The target was a MerR family transcriptional regulator from Advenella.

Target sequence: MSVQITETIWLNQDEVCSLQHVAAVSGLSEADIMDLVETGVLSPVSEQTDSGMFYSECIVVARKARRLRDDFDLNADAVALVLNLLRRVDALESELQALQPAARRSRQPK

Starting nanobody (VHH), numbered sequentially along the chain: QVQLQESGGGLVQAGGSLRLSCAASGRIDSIYDIGWFRQAPGTEREFVAAINWSSGSAYYADSVKGRFTISIDKAKNTVYLQMNSLKPEDTAVYYCAAEVLTGLLDAENYWGQGTQVTVSS

Computed backbone of the complex, before any changes:
Amino acid sequence: MSVQITETIWLNQDEVCSLQHVAAVSGLSEADIMDLVETGVLSPVSEQTDSGMFYSECIVVARKARRLRDDFDLNADAVALVLNLLRRVDALESELQALQPAARRSRQPK
Amino acid sequence: QVQLQESGGGLVQAGGSLRLSCAASGRIDSIYDIGWFRQAPGTEREFVAAINWSSGSAYYADSVKGRFTISIDKAKNTVYLQMNSLKPEDTAVYYCAAEVLTGLLDAENYWGQGTQVTVSS
């Protein structure tokens, strides 16, 4: 019988999750999740945050935030800074690859 | 490249206790969190408990807090789930799962085959 892959259980691509569920699976408190919302790292499904619902993709980000906080003793502002910098690095690398598909093939010395 | 083998499931009376084991092998030095999920027939798989391999920091689903305790024996590369005050609603197949780091912020997840726990009333 097929076993669901871990992404489906920890991150449900088609569903929303309660604040309580995101916190439990991420190893964070509900207050920690709300701190990530205040810093812009996470966004609830509705801009009116009283719904308390999040896309399940938020679990991946919340777990990254917890690893940063715990492994490096970072406060919430520092976690947000690191995650924003990593997003910027990813965006720049994508732009670079889009500008250099032929250049990458021609980098070998002749 | 991590293999997980669960054991310790079985039949137990309500109010009783059971201890599950998950033996990890392979490239276990990259495990970040390891823990347990469970699935009852006709339901979605639900989170139960997890523990950080390095620090021993544990976290639990609300439905099991105060009744279940997760722990690590690093000498045996084994994670335990001590389940006390068992209720019939704890009846499920329990799966071990490991979050394995593949980069600074990236991870992959590995699953065991599951062990059946049945709590009779």

Nothing was measured at the bench; the structures and all changes in binding were computed.

## Candidate 1: p.Leu105Ile

The swap p.Leu105Ile, in CDR3, left predicted binding about where it was, and the starting design remained the parent sequence. Leu105 had rested against the target's Lys64, Leu68 and Leu86, with a backbone hydrogen bond to Arg67. Isoleucine kept all of this despite a shift in pose, suggesting that this largely hydrophobic patch could accept either branching pattern.

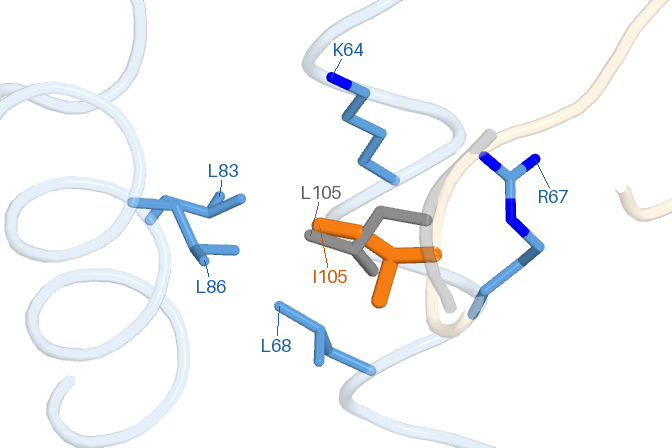
The p.Leu105Ile swap, with the old side chain in gray, the new one in orange, and target residues including Lys64, Arg67, Leu68 and Leu86 in blue. Only one of the repeated predictions is pictured each time, with dashes for its possible hydrogen bonds; only those that persist from model to model count as bonds in the text.

## Candidate 2: p.Glu99Gly

With p.Glu99Gly, computed binding went down sharply. Glu99, in CDR3, had formed salt bridges with the target's Arg63 and Arg67, and without it the nanobody could not be placed reliably. Losing the acid that paired with those arginines was the likely cause, although glycine may also have loosened the loop.

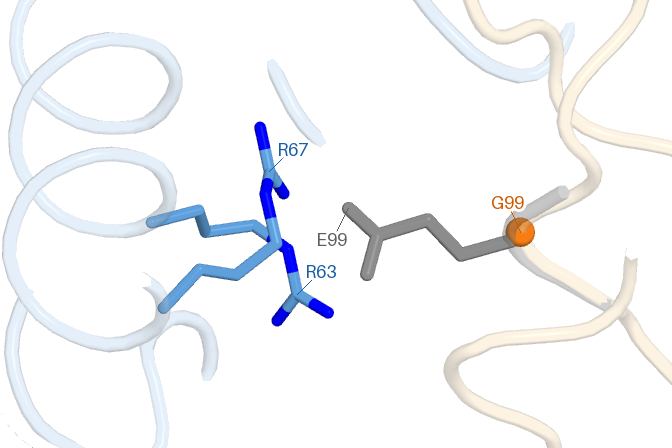
The p.Glu99Gly variant laid onto the parent's pose, beside target Arg63 and Arg67.

## Candidate 3: p.Tyr32Asp

The CDR1 swap p.Tyr32Asp scored far below the parent sequence. Tyr32 had lain against the target's Arg67 and Asp71 and hydrogen-bonded to the latter. The variant gave no trustworthy pose, but aspartate plausibly hurt both by removing the ring and by bringing negative charge toward Asp71.

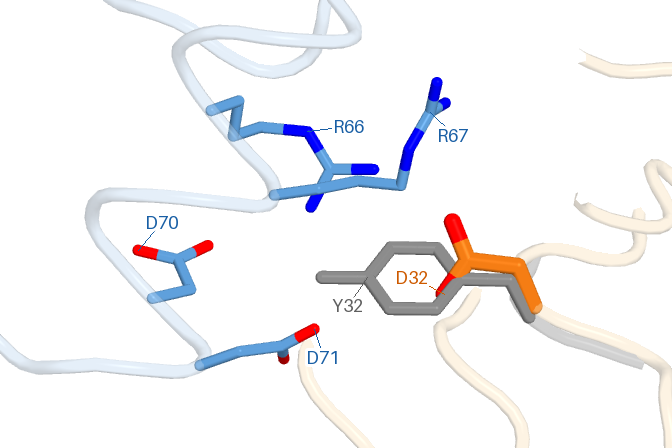
The p.Tyr32Asp variant superimposed on the parent's pose, with target Arg66, Arg67, Asp70 and Asp71.

## Candidate 4: p.Tyr59Asp and p.Asn109Tyr

Combining p.Tyr59Asp in CDR2 with p.Asn109Tyr in CDR3 made little difference to computed binding, and neither was kept. Tyr59 had contacted the target's Gly27 and hydrogen-bonded to Arg63; aspartate formed a salt bridge with Arg66 instead. Position 109 went from grazing target Trp10 to grazing Ile5, Val60, Arg63 and Arg67.

As the pose moved, binder Phe37 and Glu99 gained packing against target Val25 and Arg67, respectively. Meanwhile, binder Phe37 and Trp111 left target Ile9, and binder Leu105 left Lys64. Gains and losses may have cancelled out.

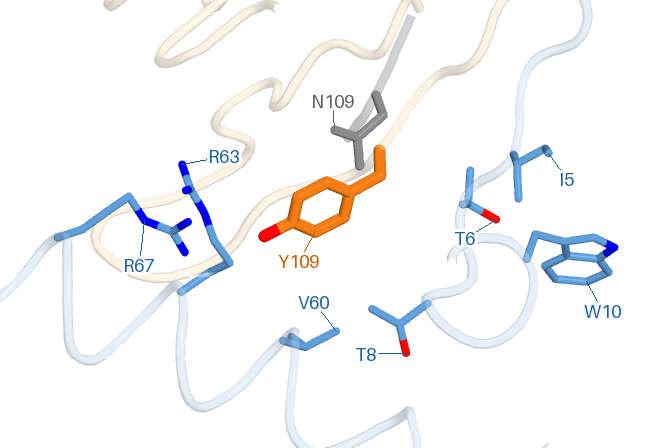
The p.Asn109Tyr swap among target residues including Ile5, Trp10, Val60, Arg63 and Arg67.

## Candidate 5: p.Asn109Lys

Predicted binding was weaker with p.Asn109Lys. Where asparagine had only brushed the target's Trp10, lysine packed against Thr8, Ile9 and Trp10. However, it also put a positive charge near target Arg63, and the binder's Phe37 lost contact with Ile9. Those costs apparently outweighed the extra packing.

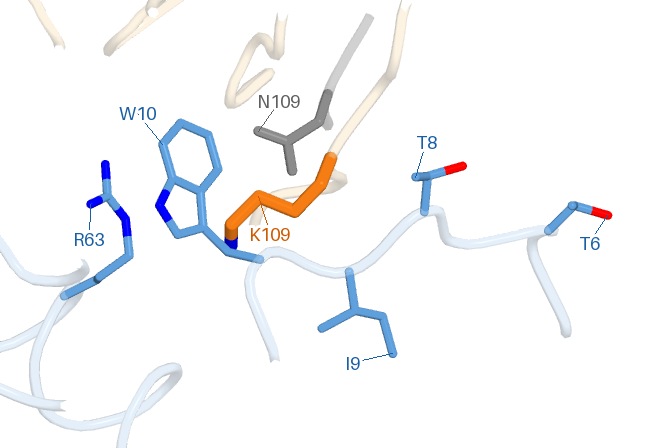
The p.Asn109Lys swap beside target Thr8, Ile9, Trp10 and Arg63.

## Candidate 6: p.Tyr32Ser and p.Tyr110Leu

The pair p.Tyr32Ser and p.Tyr110Leu scored below the parent sequence. Serine hardly reached the target's Arg67 and lost tyrosine's packing and hydrogen bond with Asp71. Position 110, in CDR3, had no consistent target contact before or after, while binder Asn109 gained a hydrogen bond to the backbone of target Glu7. The missing ring at 32 was the more obvious suspect, but the swaps were not tested separately.

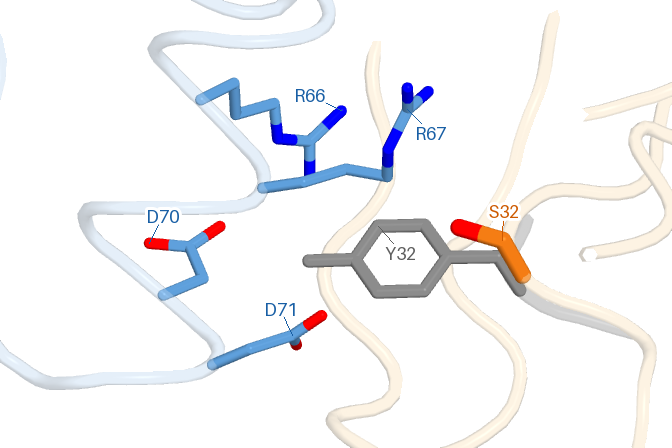
The p.Tyr32Ser swap with target Arg66, Arg67, Asp70 and Asp71.

## Candidate 7: p.Asp33Gly

Computed binding fell steeply after p.Asp33Gly. This CDR1 aspartate had been salt-bridged to the target's Arg63 and Arg66, and the glycine variant had no dependable placement. Much as with Glu99, an acid facing the target's arginine cluster seemed to help anchor the nanobody.

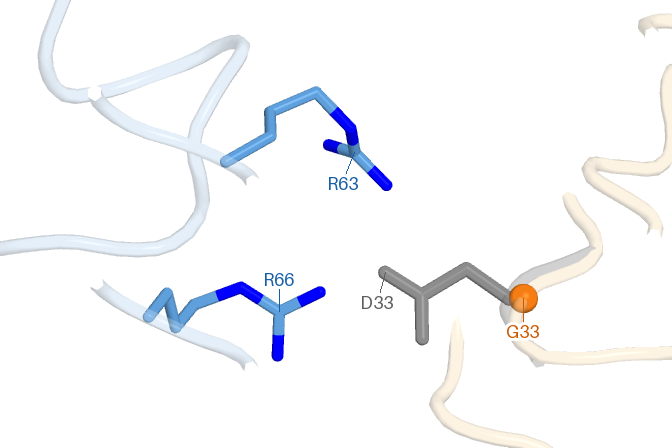
The p.Asp33Gly variant laid onto the parent's pose, next to target Arg63 and Arg66.

## Candidate 8: p.Leu101Lys and p.Asp106Ser

Together, the CDR3 swaps p.Leu101Lys and p.Asp106Ser scored about level with the parent sequence and were not carried forward. Leu101 had only skimmed the target's Arg67, whereas lysine packed against Asp71 and formed a salt bridge with it. Serine at 106 gave up the salt bridge to target Lys64, so one ion pair may simply have replaced another.

The pose also changed. Binder Asp33 met target Trp10, binder Tyr59 moved from Gly27 to Val25, and binder Asp62 approached the target's similarly charged Asp14. Binder Leu105 lost its Lys64 contact and its backbone hydrogen bond to Arg67.

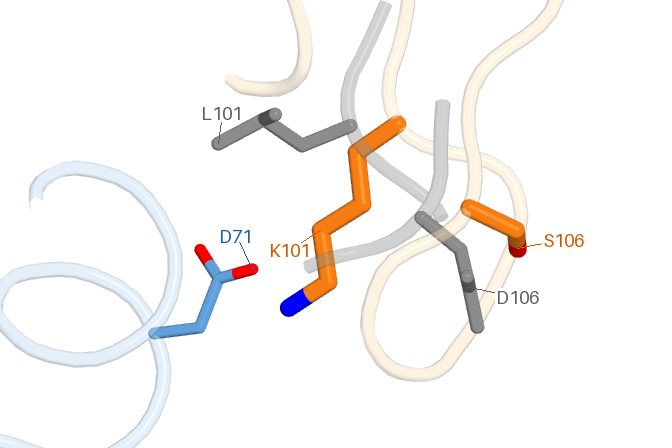
The p.Leu101Lys and p.Asp106Ser swaps with target Asp71, the old binder laid onto the new pose.

## Candidate 9: p.Tyr32Arg

The swap p.Tyr32Arg made predicted binding weaker. In principle arginine could have paired with the target's Asp71, tyrosine's hydrogen-bond partner, but no reliable pose emerged to support that. Loss of the ring or repulsion from target Arg67 may have been responsible.

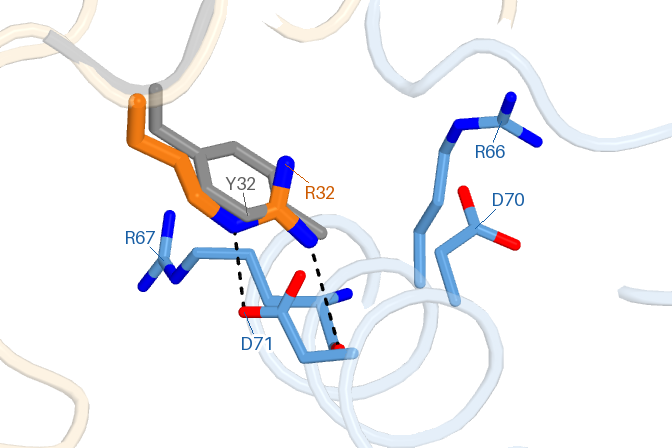
The p.Tyr32Arg swap near target Arg66, Arg67, Asp70 and Asp71.

## Candidate 10: p.Tyr59Phe

Computed binding went up with p.Tyr59Phe, and this candidate became the parent sequence. Removing the hydroxyl ended the hydrogen bond to the target's Arg63, but the ring stayed on Gly27 and now also lay against Arg66. A polar group must shed water to bond at an interface, so the hydroxyl may have been worth less than a better-seated ring.

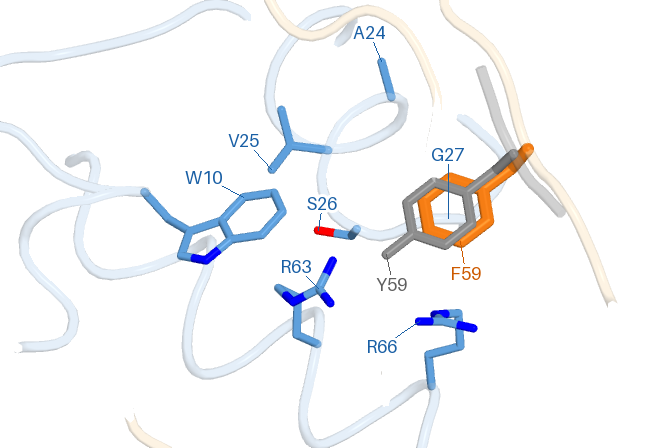
The p.Tyr59Phe swap among target residues including Gly27, Arg63 and Arg66.

## Candidate 11: p.Leu105Tyr

On the new parent sequence, p.Leu105Tyr left predicted binding essentially unchanged and was not adopted. Tyrosine preserved the backbone hydrogen bond to the target's Arg67 and the contact with Leu68, while trading Lys64 and Leu86 for Phe72. In the altered pose, binder Glu99 packed against Arg67, but binder Asp106 came near the negative charge of target Asp90. It looked like a roughly even exchange.

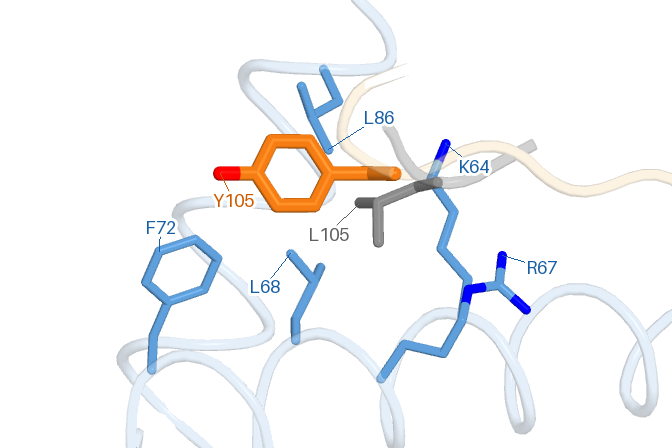
The p.Leu105Tyr swap with target Lys64, Arg67, Leu68, Phe72 and Leu86.

## Candidate 12: p.Tyr32Phe and p.Asp33Glu

With p.Tyr32Phe and p.Asp33Glu, predicted binding was much weaker. Both swaps were conservative, yet the complex could no longer be modelled with confidence. Phenylalanine lacked the hydroxyl for bonding to the target's Asp71, and the longer glutamate may have fitted poorly against Arg63 and Arg66. Either swap, or both, could have caused the drop.

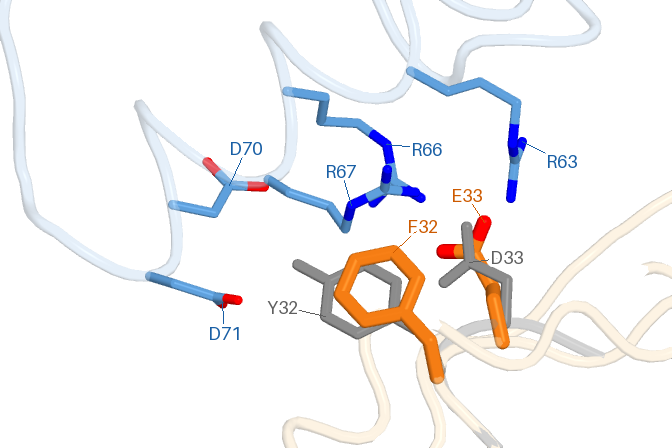
The p.Tyr32Phe and p.Asp33Glu variant laid onto the parent's pose, with target Arg63, Arg66, Arg67 and Asp71.

## Candidate 13: p.Gly35Leu

The CDR1 swap p.Gly35Leu scored above the parent sequence and was carried forward alongside Phe59. Glycine had made no lasting contact, and leucine only lightly touched the target's Val25 and Arg63. The pose adjusted, bringing binder Phe59 onto target Ser26 and taking binder Leu105 off Lys64. Leucine may have filled a gap or steadied its neighbours, but such light contacts did not really explain the gain.

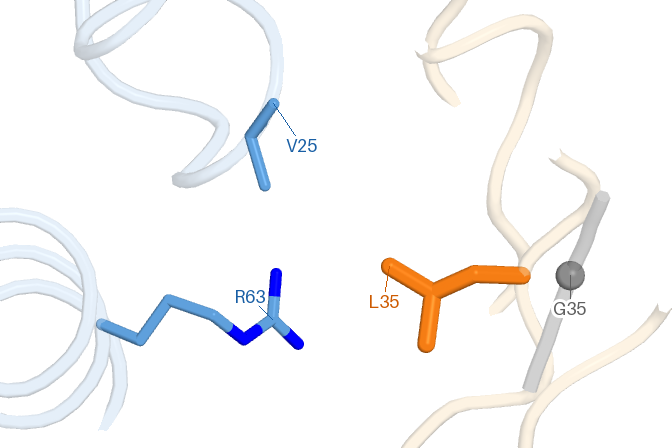
The p.Gly35Leu swap beside target Val25 and Arg63.

## Candidate 14: p.Tyr32Leu

After p.Tyr32Leu, computed binding went down. Leucine still leaned on the target's Arg67 but no longer engaged Asp71. In the shifted pose, binder Gln5 hydrogen-bonded to the backbone of target Met1 and binder Asn109 met Ile9, while framework residues Phe37 and Phe47 lost target Val25 and Ala24, respectively. Hydrophobic bulk alone seemed unable to replace tyrosine.

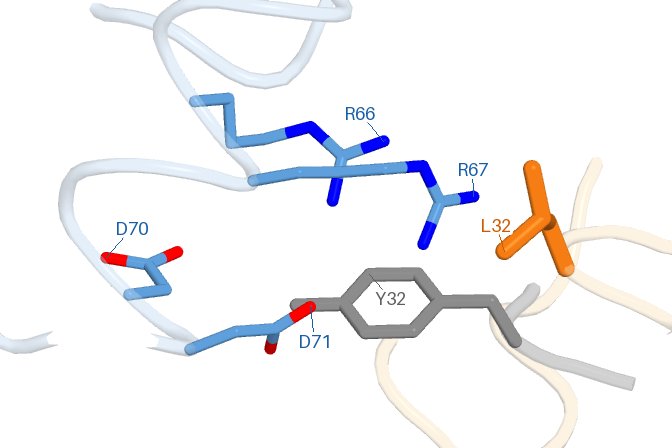
The p.Tyr32Leu swap with target Arg66, Arg67, Asp70 and Asp71.

## Candidate 15: p.Tyr32Glu

The candidate carrying p.Tyr32Glu scored far below the parent sequence. Glutamate found a salt bridge with the target's Arg66, but sat close to Asp71, turning a hydrogen-bond partner into a like-charged neighbour. The nanobody moved, and its Phe37 and Phe59 lost target Val25 and Ser26, respectively. Along with the aspartate result, this suggested that negative charge was especially unwelcome here.

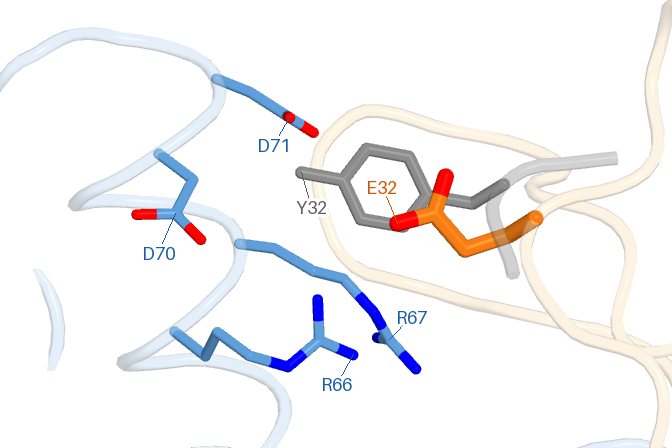
The p.Tyr32Glu swap near target Arg66, Arg67, Asp70 and Asp71.

## Candidate 16: p.Phe59Val

Predicted binding became far weaker with p.Phe59Val. Phenylalanine had spanned the target's Ser26, Gly27 and Arg66; valine, in a shifted pose, retained only Arg66. It was probably too short to cover that surface, and it could not offer the compensating salt bridge that aspartate had made in candidate 4.

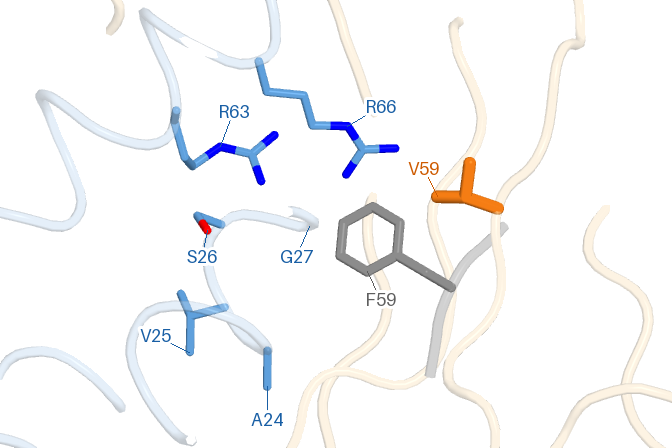
The p.Phe59Val swap among target residues including Ser26, Gly27 and Arg66.

## Candidate 17: p.Leu35Tyr

Computed binding went down a long way with p.Leu35Tyr. Leucine had merely brushed the target's Val25 and Arg63, whereas tyrosine packed against Trp10 and Arg63 and hydrogen-bonded to that arginine. Binder Asn109 also gained contact with target Ile9. These added contacts did not account for the result, though the large ring might have crowded the nearby salt bridges to Arg63.

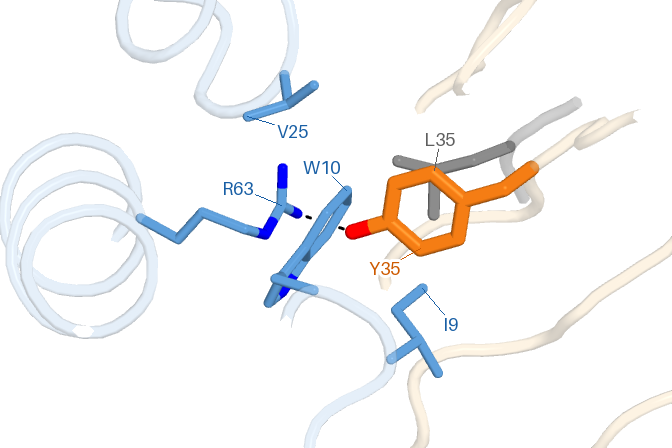
The p.Leu35Tyr swap with target Ile9, Trp10, Val25 and Arg63.

## Candidate 18: p.Leu105Tyr and p.Ala107Ile

Pairing p.Leu105Tyr with p.Ala107Ile in CDR3 made predicted binding much stronger, and both swaps were kept. Tyr105 retained the backbone hydrogen bond to the target's Arg67 and the contact with Leu68. It gave up Leu86 but added packing against Arg67, Asp71 and Phe72, plus a hydrogen bond to Asp71. Ala107 had scarcely reached Arg67, while isoleucine settled against both that residue and target Glu7.

The pose shifted too. Binder Tyr32 gained a hydrogen bond to the Arg67 backbone, binder Phe47 exchanged target Ala24 for Trp10, and binder Phe37 left Val25. Binder Glu99 lost its salt bridge with Arg67 and came near the like charge of Glu7.

Tyr105 alone had made little difference in candidate 11, so Ile107 may have helped seat the ring. However, that earlier parent lacked Leu35, and Ile107 was never tried alone, so neither swap could be given the credit.

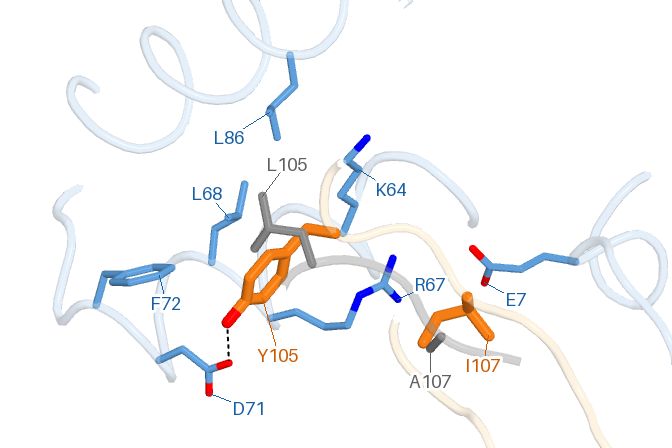
The p.Leu105Tyr and p.Ala107Ile swaps among target residues including Glu7, Arg67, Leu68, Asp71 and Phe72.

## What the predictions favored

The best design overall was candidate 18, which carried p.Gly35Leu, p.Tyr59Phe, p.Leu105Tyr and p.Ala107Ile. It scored far above the starting nanobody, and its interface was predicted with confidence.

Final sequence: QVQLQESGGGLVQAGGSLRLSCAASGRIDSIYDILWFRQAPGTEREFVAAINWSSGSAFYADSVKGRFTISIDKAKNTVYLQMNSLKPEDTAVYYCAAEVLTGLYDIENYWGQGTQVTVSS

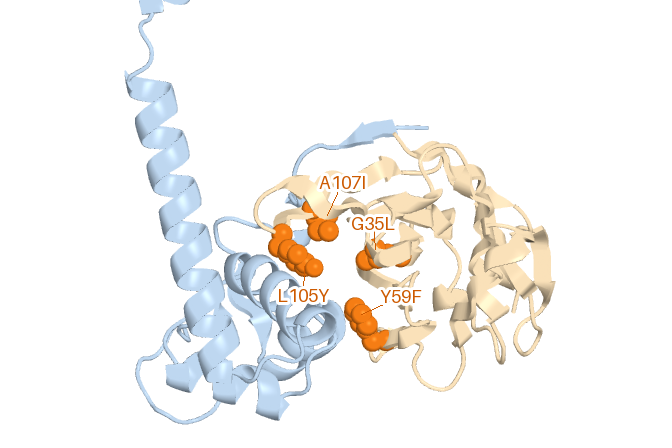
The whole final complex, with the target in pale blue, the binder in pale orange and the side chains that differ from the start as orange spheres.

The predictions favored acids facing the target's helical cluster of Arg63, Arg66 and Arg67. In the final binder, Asp33 paired with Arg63 and Arg66, and Glu99 with Arg63. Binder Asp106 paired with target Lys64, although its loss was tolerated when Lys101 came with it. At binder position 32, tyrosine was preferred in every comparison, probably because it combined a ring against Arg67 with a hydrogen bond to Asp71.

Around that charged centre, the models favored hydrophobic side chains of the right size: phenylalanine at 59, leucine at 35, and tyrosine at 105 together with isoleucine at 107. Framework residues Phe37, Arg45, Phe47 and Trp111 covered the target's Ile9, Trp10 and Val25, and binder Leu104 lay against target Leu86, Val89 and Asp90, though none of these binder positions was varied.

For predicted binding, the things to avoid were glycine in place of the acids at 33 and 99, replacement of Tyr32 (above all by an acid), lysine at 109 near target Arg63, valine at 59, and a ring as bulky as tyrosine at 35.